A minibinder against a SAM domain-containing protein from Panpulmonata

The starting design was an 85-residue helical minibinder that lay against its target, a SAM domain-containing protein from Panpulmonata, mainly along its first helix.

Target sequence: MSSSNSTRETSSSAGSPTRSQEFDMDVDHGMPRTDPGKWTVIEVYDFIQSMPGCCEYAEEFRSQEIDGQALLLLKEDHLMTAMNIKLGPALKICSKINTLKTDSATS

Starting binder: QEASESERERERREFFYLARVLIRIIRRQLRRMGGDGGGRRQREQFKRFIRSMMREMARFEDSEEVREAEREFRELIREIDEAED

Predicted starting complex, target first:
């Protein structure tokens, strides 16, 4: 009975809480990740999830399979019309995207 | 001039990629609404949005990518119109 703890450790942290890894973009103190245009869908998800006030939209970005290439092309109108994102969050997302573009615009 | 040629090629590639993404998103949104007429205003918004994309696309030189995207846009509009029935 009690040995059921291992029960599938299911209830153990192994199941869902991979906090030891943290998909947190902020841990990159100036270290360039891969080119933002090459981010995977999961990396885009983490990027959106990390923004205050925008985390509720991260699942929609994942569900719509938005990768870094698409992310860098999205504008407010696309976010609001096609993805039904509210104006405030849409502006914040676009502002962060512009920051990514500025960093990668070195010729 | 040199910037305009290279920039136009990049803009074309980016537009085509974005168009494919937006087409996918709109199709999924249409499926979420079902086919039974709910969301008529949302469907009209989608049609207007698609037509706007087609107008932007007309600026690019004719190519198979442009023609294929145009066919997909027209098919989406047709799908939306038929779903009203």
């Amino acid at each position: 009975m009690s040995s059921s703890n291992s029960t599938r450790e299911t209830s153990s942290s192994a199941g869902s809480p991979t906090r030891s890894q943290e998909f947190d973009m902020d841990v990159d103190h100036g270290m360039p990740r891969t080119d933002p245009g090459k981010w995977t869908v999961i990396e885009v998800y983490d990027f959106i999830q990390s923004m205050p006030g925008c985390c509720e939209y991260a699942e929609e970005f994942r569900s719509q399979e938005i990768d870094g290439q698409a992310l860098l092309l999205l504008k407010e109108d696309h976010l609001m019309t096609a993805m039904n994102i509210k104006l405030g969050p849409a502006l914040k997302i676009c502002s962060k995207i512009n920051t990514l573009k500025t960093d990668s615009a070195t010729s | 001039q040199e910037a305009s040629e290279s920039e136009r090629e990049r803009e074309r590639r980016e537009f085509f990629y974005l168009a494919r993404v937006l087409i996918r998103i709109i199709r999924r949104q249409l499926r979420r609404m079902g086919g039974d007429g709910g969301g008529r205003r949302q469907r009209e918004q989608f049609k207007r949005f698609i037509r706007s994309m087609m107008r932007e696309m007309a600026r690019f030189e004719d190519s198979e990518e442009v023609r294929e995207a145009e066919r997909e846009f027209r098919e989406l509009i047709r799908e939306i119109d038929e779903a009203e029935d």

The binder's Glu14, Tyr17, Leu18 and Val21 covered the target surface around Gln69, Ala70 and Leu73, with Tyr17 also hydrogen-bonded to Asp67. Further along, its Leu22 met the target's His78, and its Ile25 rested on Gln64, Ala82 and Met83. Binder residues Arg24, Arg28, Gln29 and Arg32 made polar contacts around the target's Glu60 to Glu65 stretch and the Ala82 backbone. From the second helix, Phe49 leaned on the target's His78 and Thr81.

All structures and binding effects here were computed, from how a structure prediction model judged the interface, and none was measured. Every substitution is in the binder, and each variant was built on and compared with the best design so far, called the template.

The variant with Q29K and R67Q was predicted to bind more tightly than the starting design. On the first helix, Gln29 had hydrogen-bonded to the target's Ala82 backbone. Lys29 instead lay against Met83 and paired with the acidic Glu60, which lost its salt bridge to the binder's Arg32. Position 67, on the third helix, had no lasting contact either way. Lysine's long, positively tipped chain plausibly suited this spot, though the two changes were not separated. Both were carried forward.

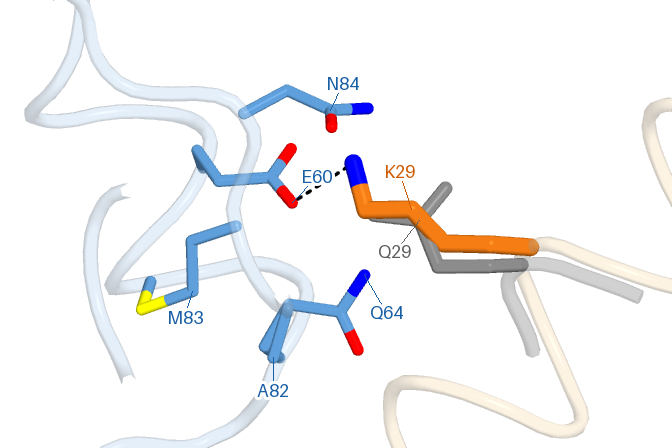
Q29K near the target's Glu60, Ala82 and Met83, with the old side chain gray, the new one orange and target residues blue. Dashes in these pictures mark polar contacts in a single prediction; only those that persist from model to model count as bonds in the text.

With E14G and I26V, predicted affinity was lost. Glu14 had rested on the target's Leu73, which glycine hardly reached, while position 26 only grazed Ala82 before and after. Glycine removes a packing surface and tends to destabilize helices, so either effect may have contributed.

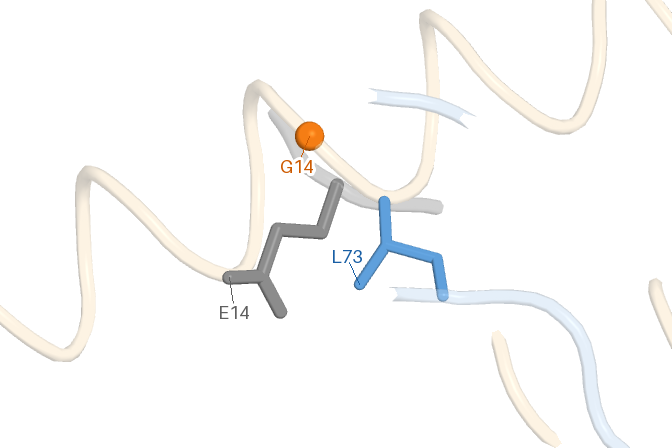
E14G beside the target's Leu73.

For R24H with Q45M, the call was a binder likely looser than the template. Arg24 had hydrogen-bonded to the backbone of the target's Gln64 and Glu65 and formed a salt bridge with Glu65. Histidine, shorter and mostly uncharged, held none of this. Position 45 on the second helix stayed at the fringe of the target's Thr81, making the arginine's loss the likelier cause.

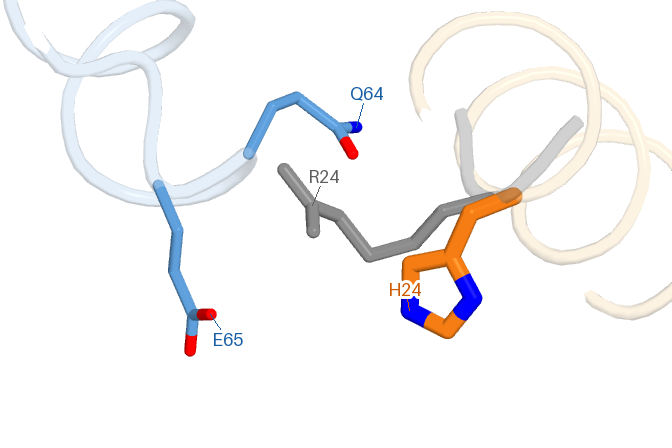
R24H with the target's Gln64 and Glu65.

Relative to the template, V21M and I26V made the modelled interaction weaker. Met21 sat on the target's Ala70 as valine had, and Val26 settled onto Ala82. The binder's Phe46 and Phe49 also reached Ala82, and Gln45 bonded to Asn84, but Ile25 left Ala82 and Arg24 lost its salt bridge to Glu65. The larger methionine may have shifted how the helices sat.

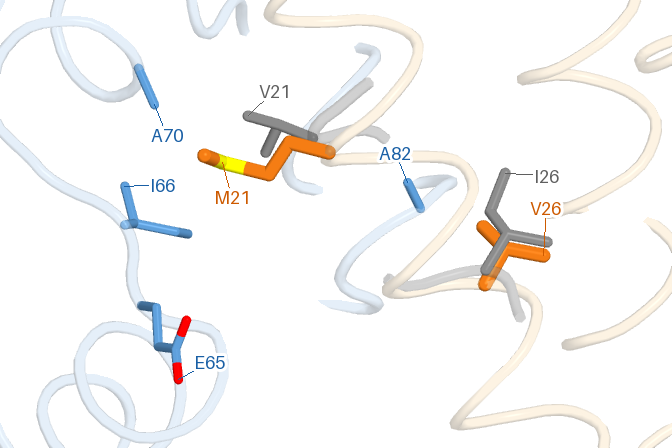
V21M and I26V with the target's Glu65, Ile66, Ala70 and Ala82.

E14V and Y17T together loosened the binder's predicted grip considerably. Val14 still touched the target's Leu73. Tyr17 had covered Gln69 and Ala70 and bonded to Asp67, whereas the small threonine reached only Leu73. Losing the broad ring probably mattered, and two beta-branched residues may also have strained the helix. New contacts from the binder's Leu18 to His78 and Lys29 to Ala82 did not make up for it.

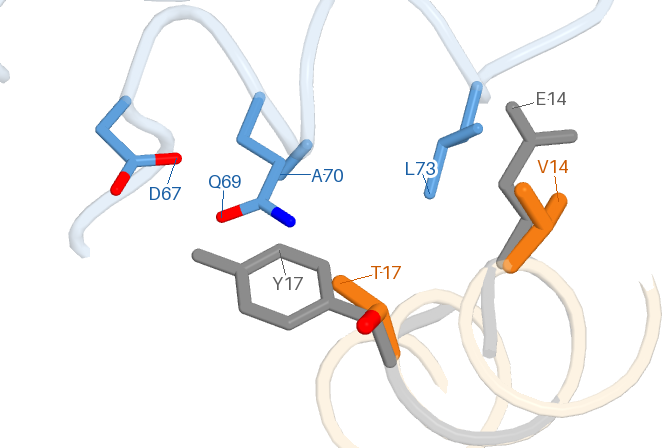
Y17T and E14V with the target's Asp67, Gln69, Ala70 and Leu73.

Introducing R28D and Q45W compromised the computed affinity. Arg28 had bonded to the target's Ser63 backbone and paired with Glu65. Asp28 managed only a hydrogen bond to Gln64, and the binder's Arg24 lost its Glu65 salt bridge too. Trp45, for all its size, merely brushed the target's Thr81. A short acid seems a poor replacement for a long base beside a glutamate.

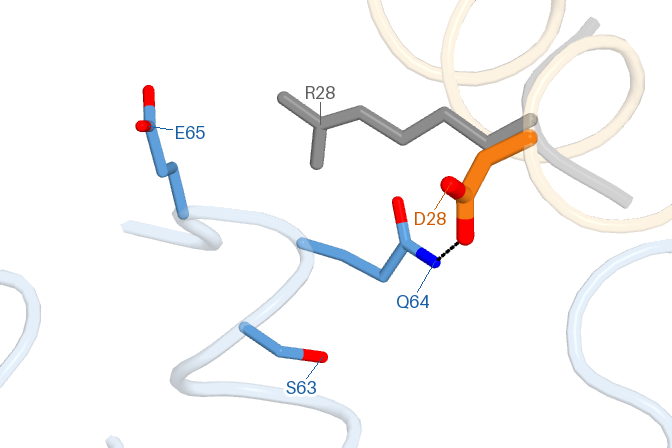
R28D with the target's Ser63, Gln64 and Glu65.

The variant carrying E14K and F49Y was expected to bind far less tightly than the template. Lys14 stayed on the target's Leu73, and Tyr49 kept the packing on His78 and Thr81 while adding a hydrogen bond to His78. The contacts did not explain the drop, and an extra hydrogen bond was evidently no guarantee of a gain.

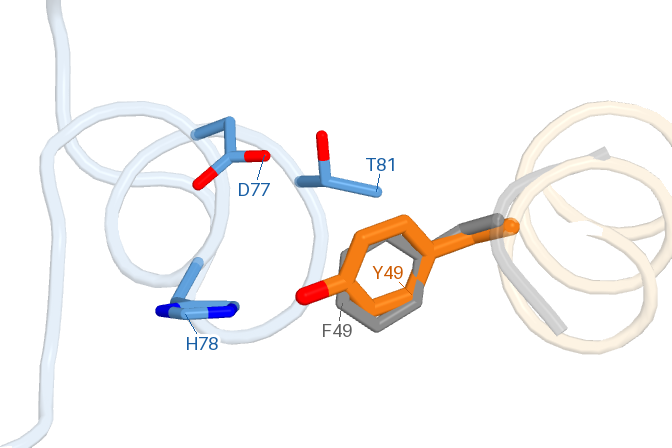
F49Y with the target's Asp77, His78 and Thr81.

After L22M and I25E, much of the predicted affinity was lost. Leu22 had lain on the target's His78, and Ile25 on Gln64 and Ala82, but the variant could not be placed reliably, so its contacts were unknown. Putting a charge into a largely nonpolar contact is costly, which makes Glu25 the stronger suspect.

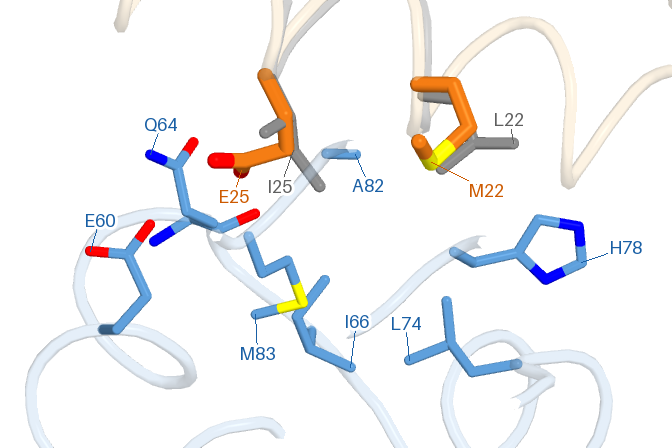
I25E and L22M, laid onto the template's pose, with target residues including Gln64, His78, Ala82 and Met83.

For I25H with K29N, the prediction was a much looser binder. Again the model found no trustworthy placement. The changes replaced the isoleucine on the target's Gln64 and Ala82 with a polar ring, and the lysine that reached Glu60 and Met83 with a short amide. Either could have undermined this end of the interface.

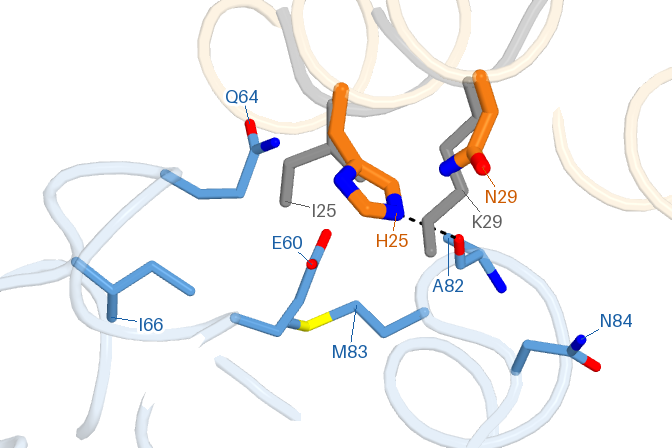
I25H and K29N with target residues including Glu60, Gln64, Ala82 and Met83.

Relative to the template, L18I and A69V made the predicted interaction stronger. Leu18 had touched only the target's Leu73, whereas Ile18 nestled among Ala70, Leu73, Leu74 and His78. Position 69, on the binder's third helix, stayed clear of the target. The gain came despite losing the Tyr17 bond to the target's Asp67 and the Arg24 salt bridge to Glu65. Isoleucine's shape probably fitted this mostly nonpolar patch better, although an indirect effect of Val69 was not excluded. This variant became the template.

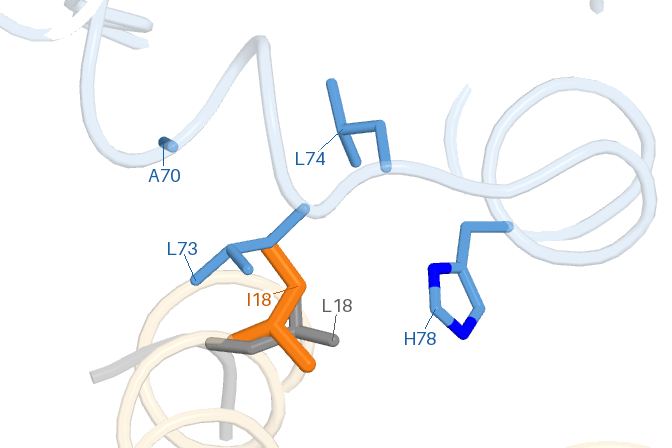
L18I with the target's Ala70, Leu73, Leu74 and His78.

S4T and G38E left the modelled grip about as it was. Neither position 4, early in the first helix, nor position 38, in a loop, engaged the target before or after. A hydrogen bond from the binder's Gln42 to the target's Asn84 disappeared at no evident cost. The template was kept.

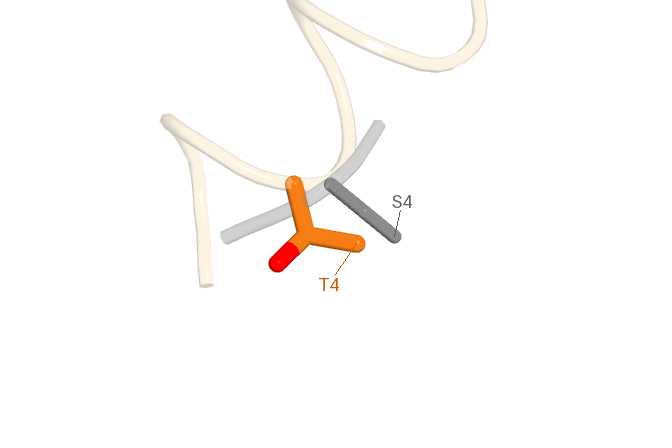
S4T, with no target residue close enough to be drawn.

With R12M and M54Q introduced, computed affinity was conserved. These positions, on the first and second helices, made no sustained contact with the target in either form, which probably explains the indifference. Neither change was kept.

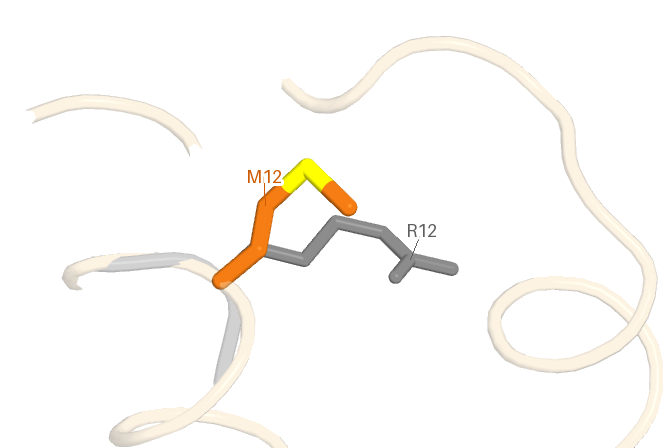
R12M, with no target residue near enough to show.

The R31A and M53L variant was predicted to bind about as tightly as the template, and was set aside. Position 31 was off the interface, and Leu53 gave up only methionine's glancing touch on the target's His78. The binder's Tyr17 regained its bond to Asp67 and Arg24 its salt bridge to Glu65, while Gln42 let go of Asn84, suggesting that these polar links could trade off with little consequence.

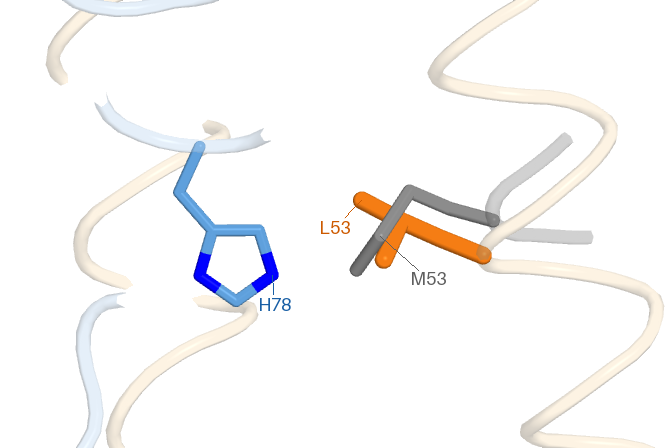
M53L beside the target's His78.

As a result of L22R and K29E, predicted affinity fell sharply, and no dependable binding geometry emerged. Leu22 had packed against the target's His78, while Lys29 in this template paired with Glu60 and bonded to the Ala82 backbone. Arginine brought bulk and charge to a packing site, and glutamate would face a like charge on Glu60. Both are plausible causes.

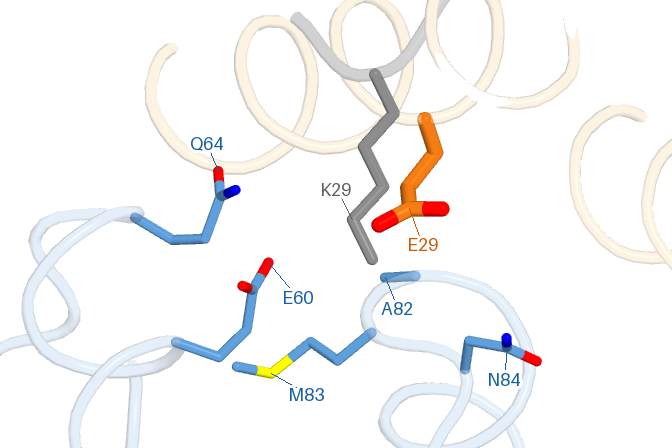
K29E with target residues including Glu60, Ala82 and Met83.

For I25L with Q42K, the call was a binder likely far looser than the template. Leu25 touched the target's Gln64, Ala82 and Met83 just as isoleucine had, and Lys42 kept the bond to Asn84. However, the binder's Arg28 lost its hydrogen bonds to Ser63 and Gln64, and Lys29 its bond to Ala82, though Tyr17 regained Asp67. Leucine's different branching may have displaced its neighbors, but Lys42 could share the blame.

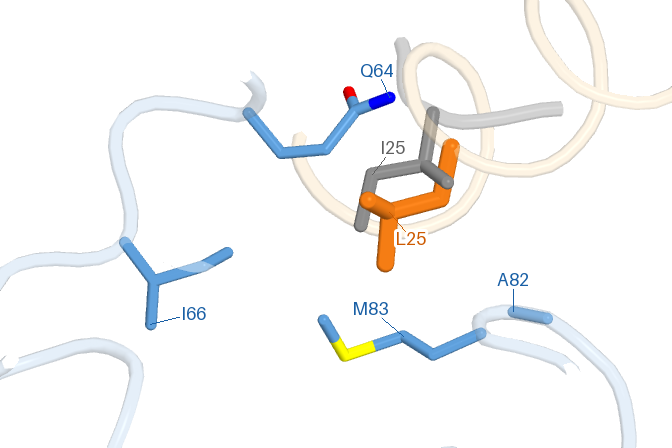
I25L with the target's Gln64, Ile66, Ala82 and Met83.

K29R and F49L made the modelled interaction neither stronger nor weaker, so the template stood. Arg29 kept the bond to the target's Ala82 backbone without the Glu60 salt bridge. Leu49 held Thr81 but gave up phenylalanine's contacts with Asp77 and His78. Elsewhere, Tyr17 regained the target's Asp67 and Gln42 lost Asn84. Apparently neither that salt bridge nor the aromatic ring was indispensable.

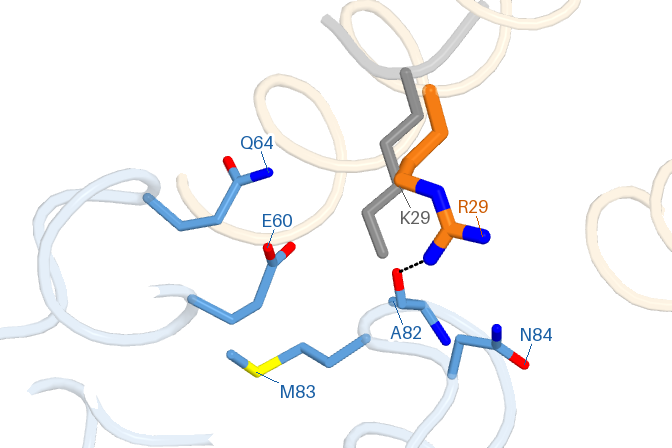
K29R with target residues including Glu60, Ala82 and Met83.

Y17V and I25T greatly loosened the predicted grip. Val17 retained the target's Leu73 but no longer covered Gln69 and Ala70. Thr25 hydrogen-bonded to Gln64 and stayed on Ala82, but lost Met83. The binder's Ile18 also slipped off Ala70, and Arg28 and Lys29 lost their bonds to Gln64 and Ala82. Shrinking nonpolar surface at two sites probably outweighed the new polar bond.

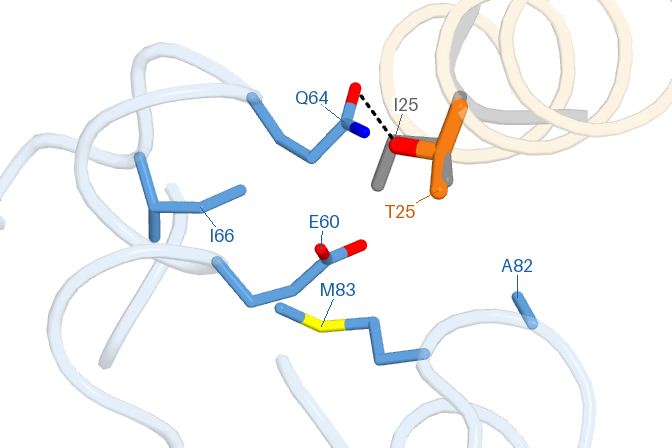
I25T with target residues including Gln64, Ala82 and Met83.

Introducing I25V and F49L conserved the computed affinity, and the template was retained. Val25 stayed on the target's Gln64 and Ala82 without reaching Met83, and Leu49 kept His78 and Thr81 but not Asp77. Once more Tyr17 regained Asp67 and Gln42 lost Asn84. Valine shares isoleucine's beta branch and nonpolar character, which may be why it was tolerated when the variants with leucine or threonine here were not.

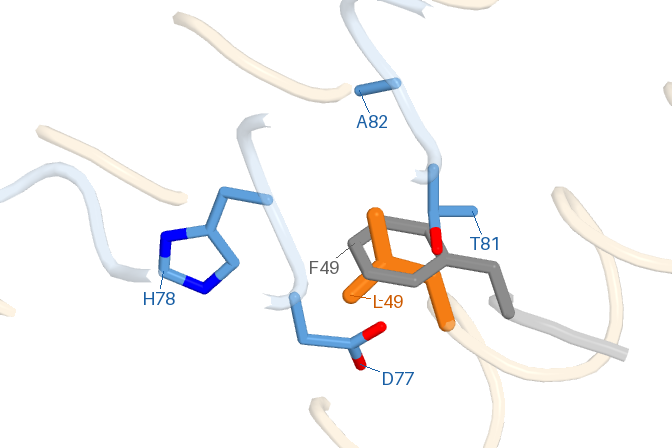
F49L with the target's Asp77, His78, Thr81 and Ala82.

The variant with E14I and R28N was expected to bind much less tightly than the template. Ile14 remained on the target's Leu73. Asn28 kept a bond to Gln64 but lost arginine's links to the Ser63 backbone and Glu65. The binder's Ile18 left Ala70 and Lys29 lost its Ala82 bond, although Phe46 gained contact with Ala82. As with aspartate, a short side chain at 28 seemed unable to span the site, though Ile14 may have contributed.

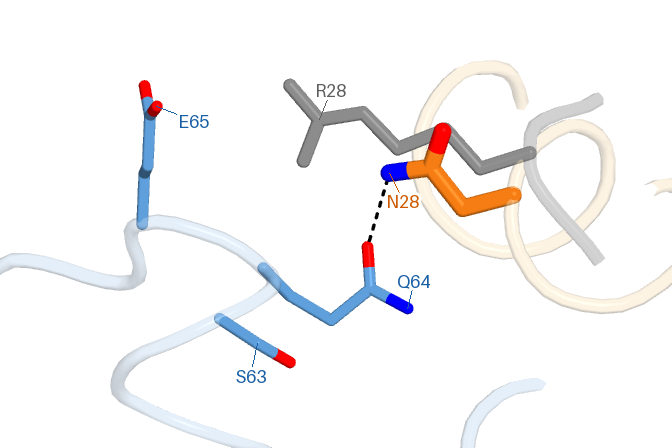
R28N with the target's Ser63, Gln64 and Glu65.

The best design overall carried L18I, Q29K, R67Q and A69V. It was predicted to bind far better than the start, with a confidently modelled interface.

Final binder: QEASESERERERREFFYIARVLIRIIRRKLRRMGGDGGGRRQREQFKRFIRSMMREMARFEDSEEVQEVEREFRELIREIDEAED

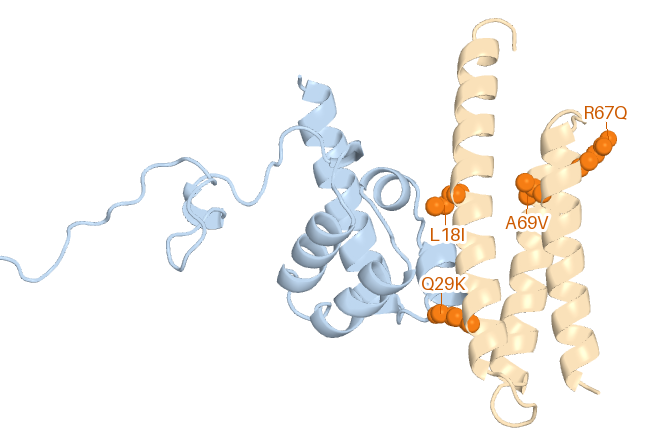
The final complex, with the target pale blue, the binder pale orange and side chains that differ from the start as orange spheres.

For this target, the predictions favor a helix with nonpolar packing along its middle and long basic residues toward one end, bearing in mind that substitutions always came in pairs. The packing positions favor isoleucine at 18 against the target's Ala70, Leu73, Leu74 and His78, and isoleucine or valine at 25 against Gln64 and Ala82. Tyrosine at 17, valine at 21 and leucine at 22 are best retained, and the second helix can cover Thr81 with phenylalanine or leucine at 49. The polar end favors arginine at 24 and 28 for the target's Ser63 to Glu65 stretch, and lysine or arginine at 29 near Glu60 and the Ala82 backbone.

The predictions argue against polar residues or leucine at 25, small residues at 17, and short or acidic ones at 24, 28 and 29. Every variant that replaced the binder's Glu14 also fared worse, although its contacts gave no general reason and it was never changed alone. Extra hydrogen bonds were a poor guide, and variants that changed only positions away from the interface made little predicted difference.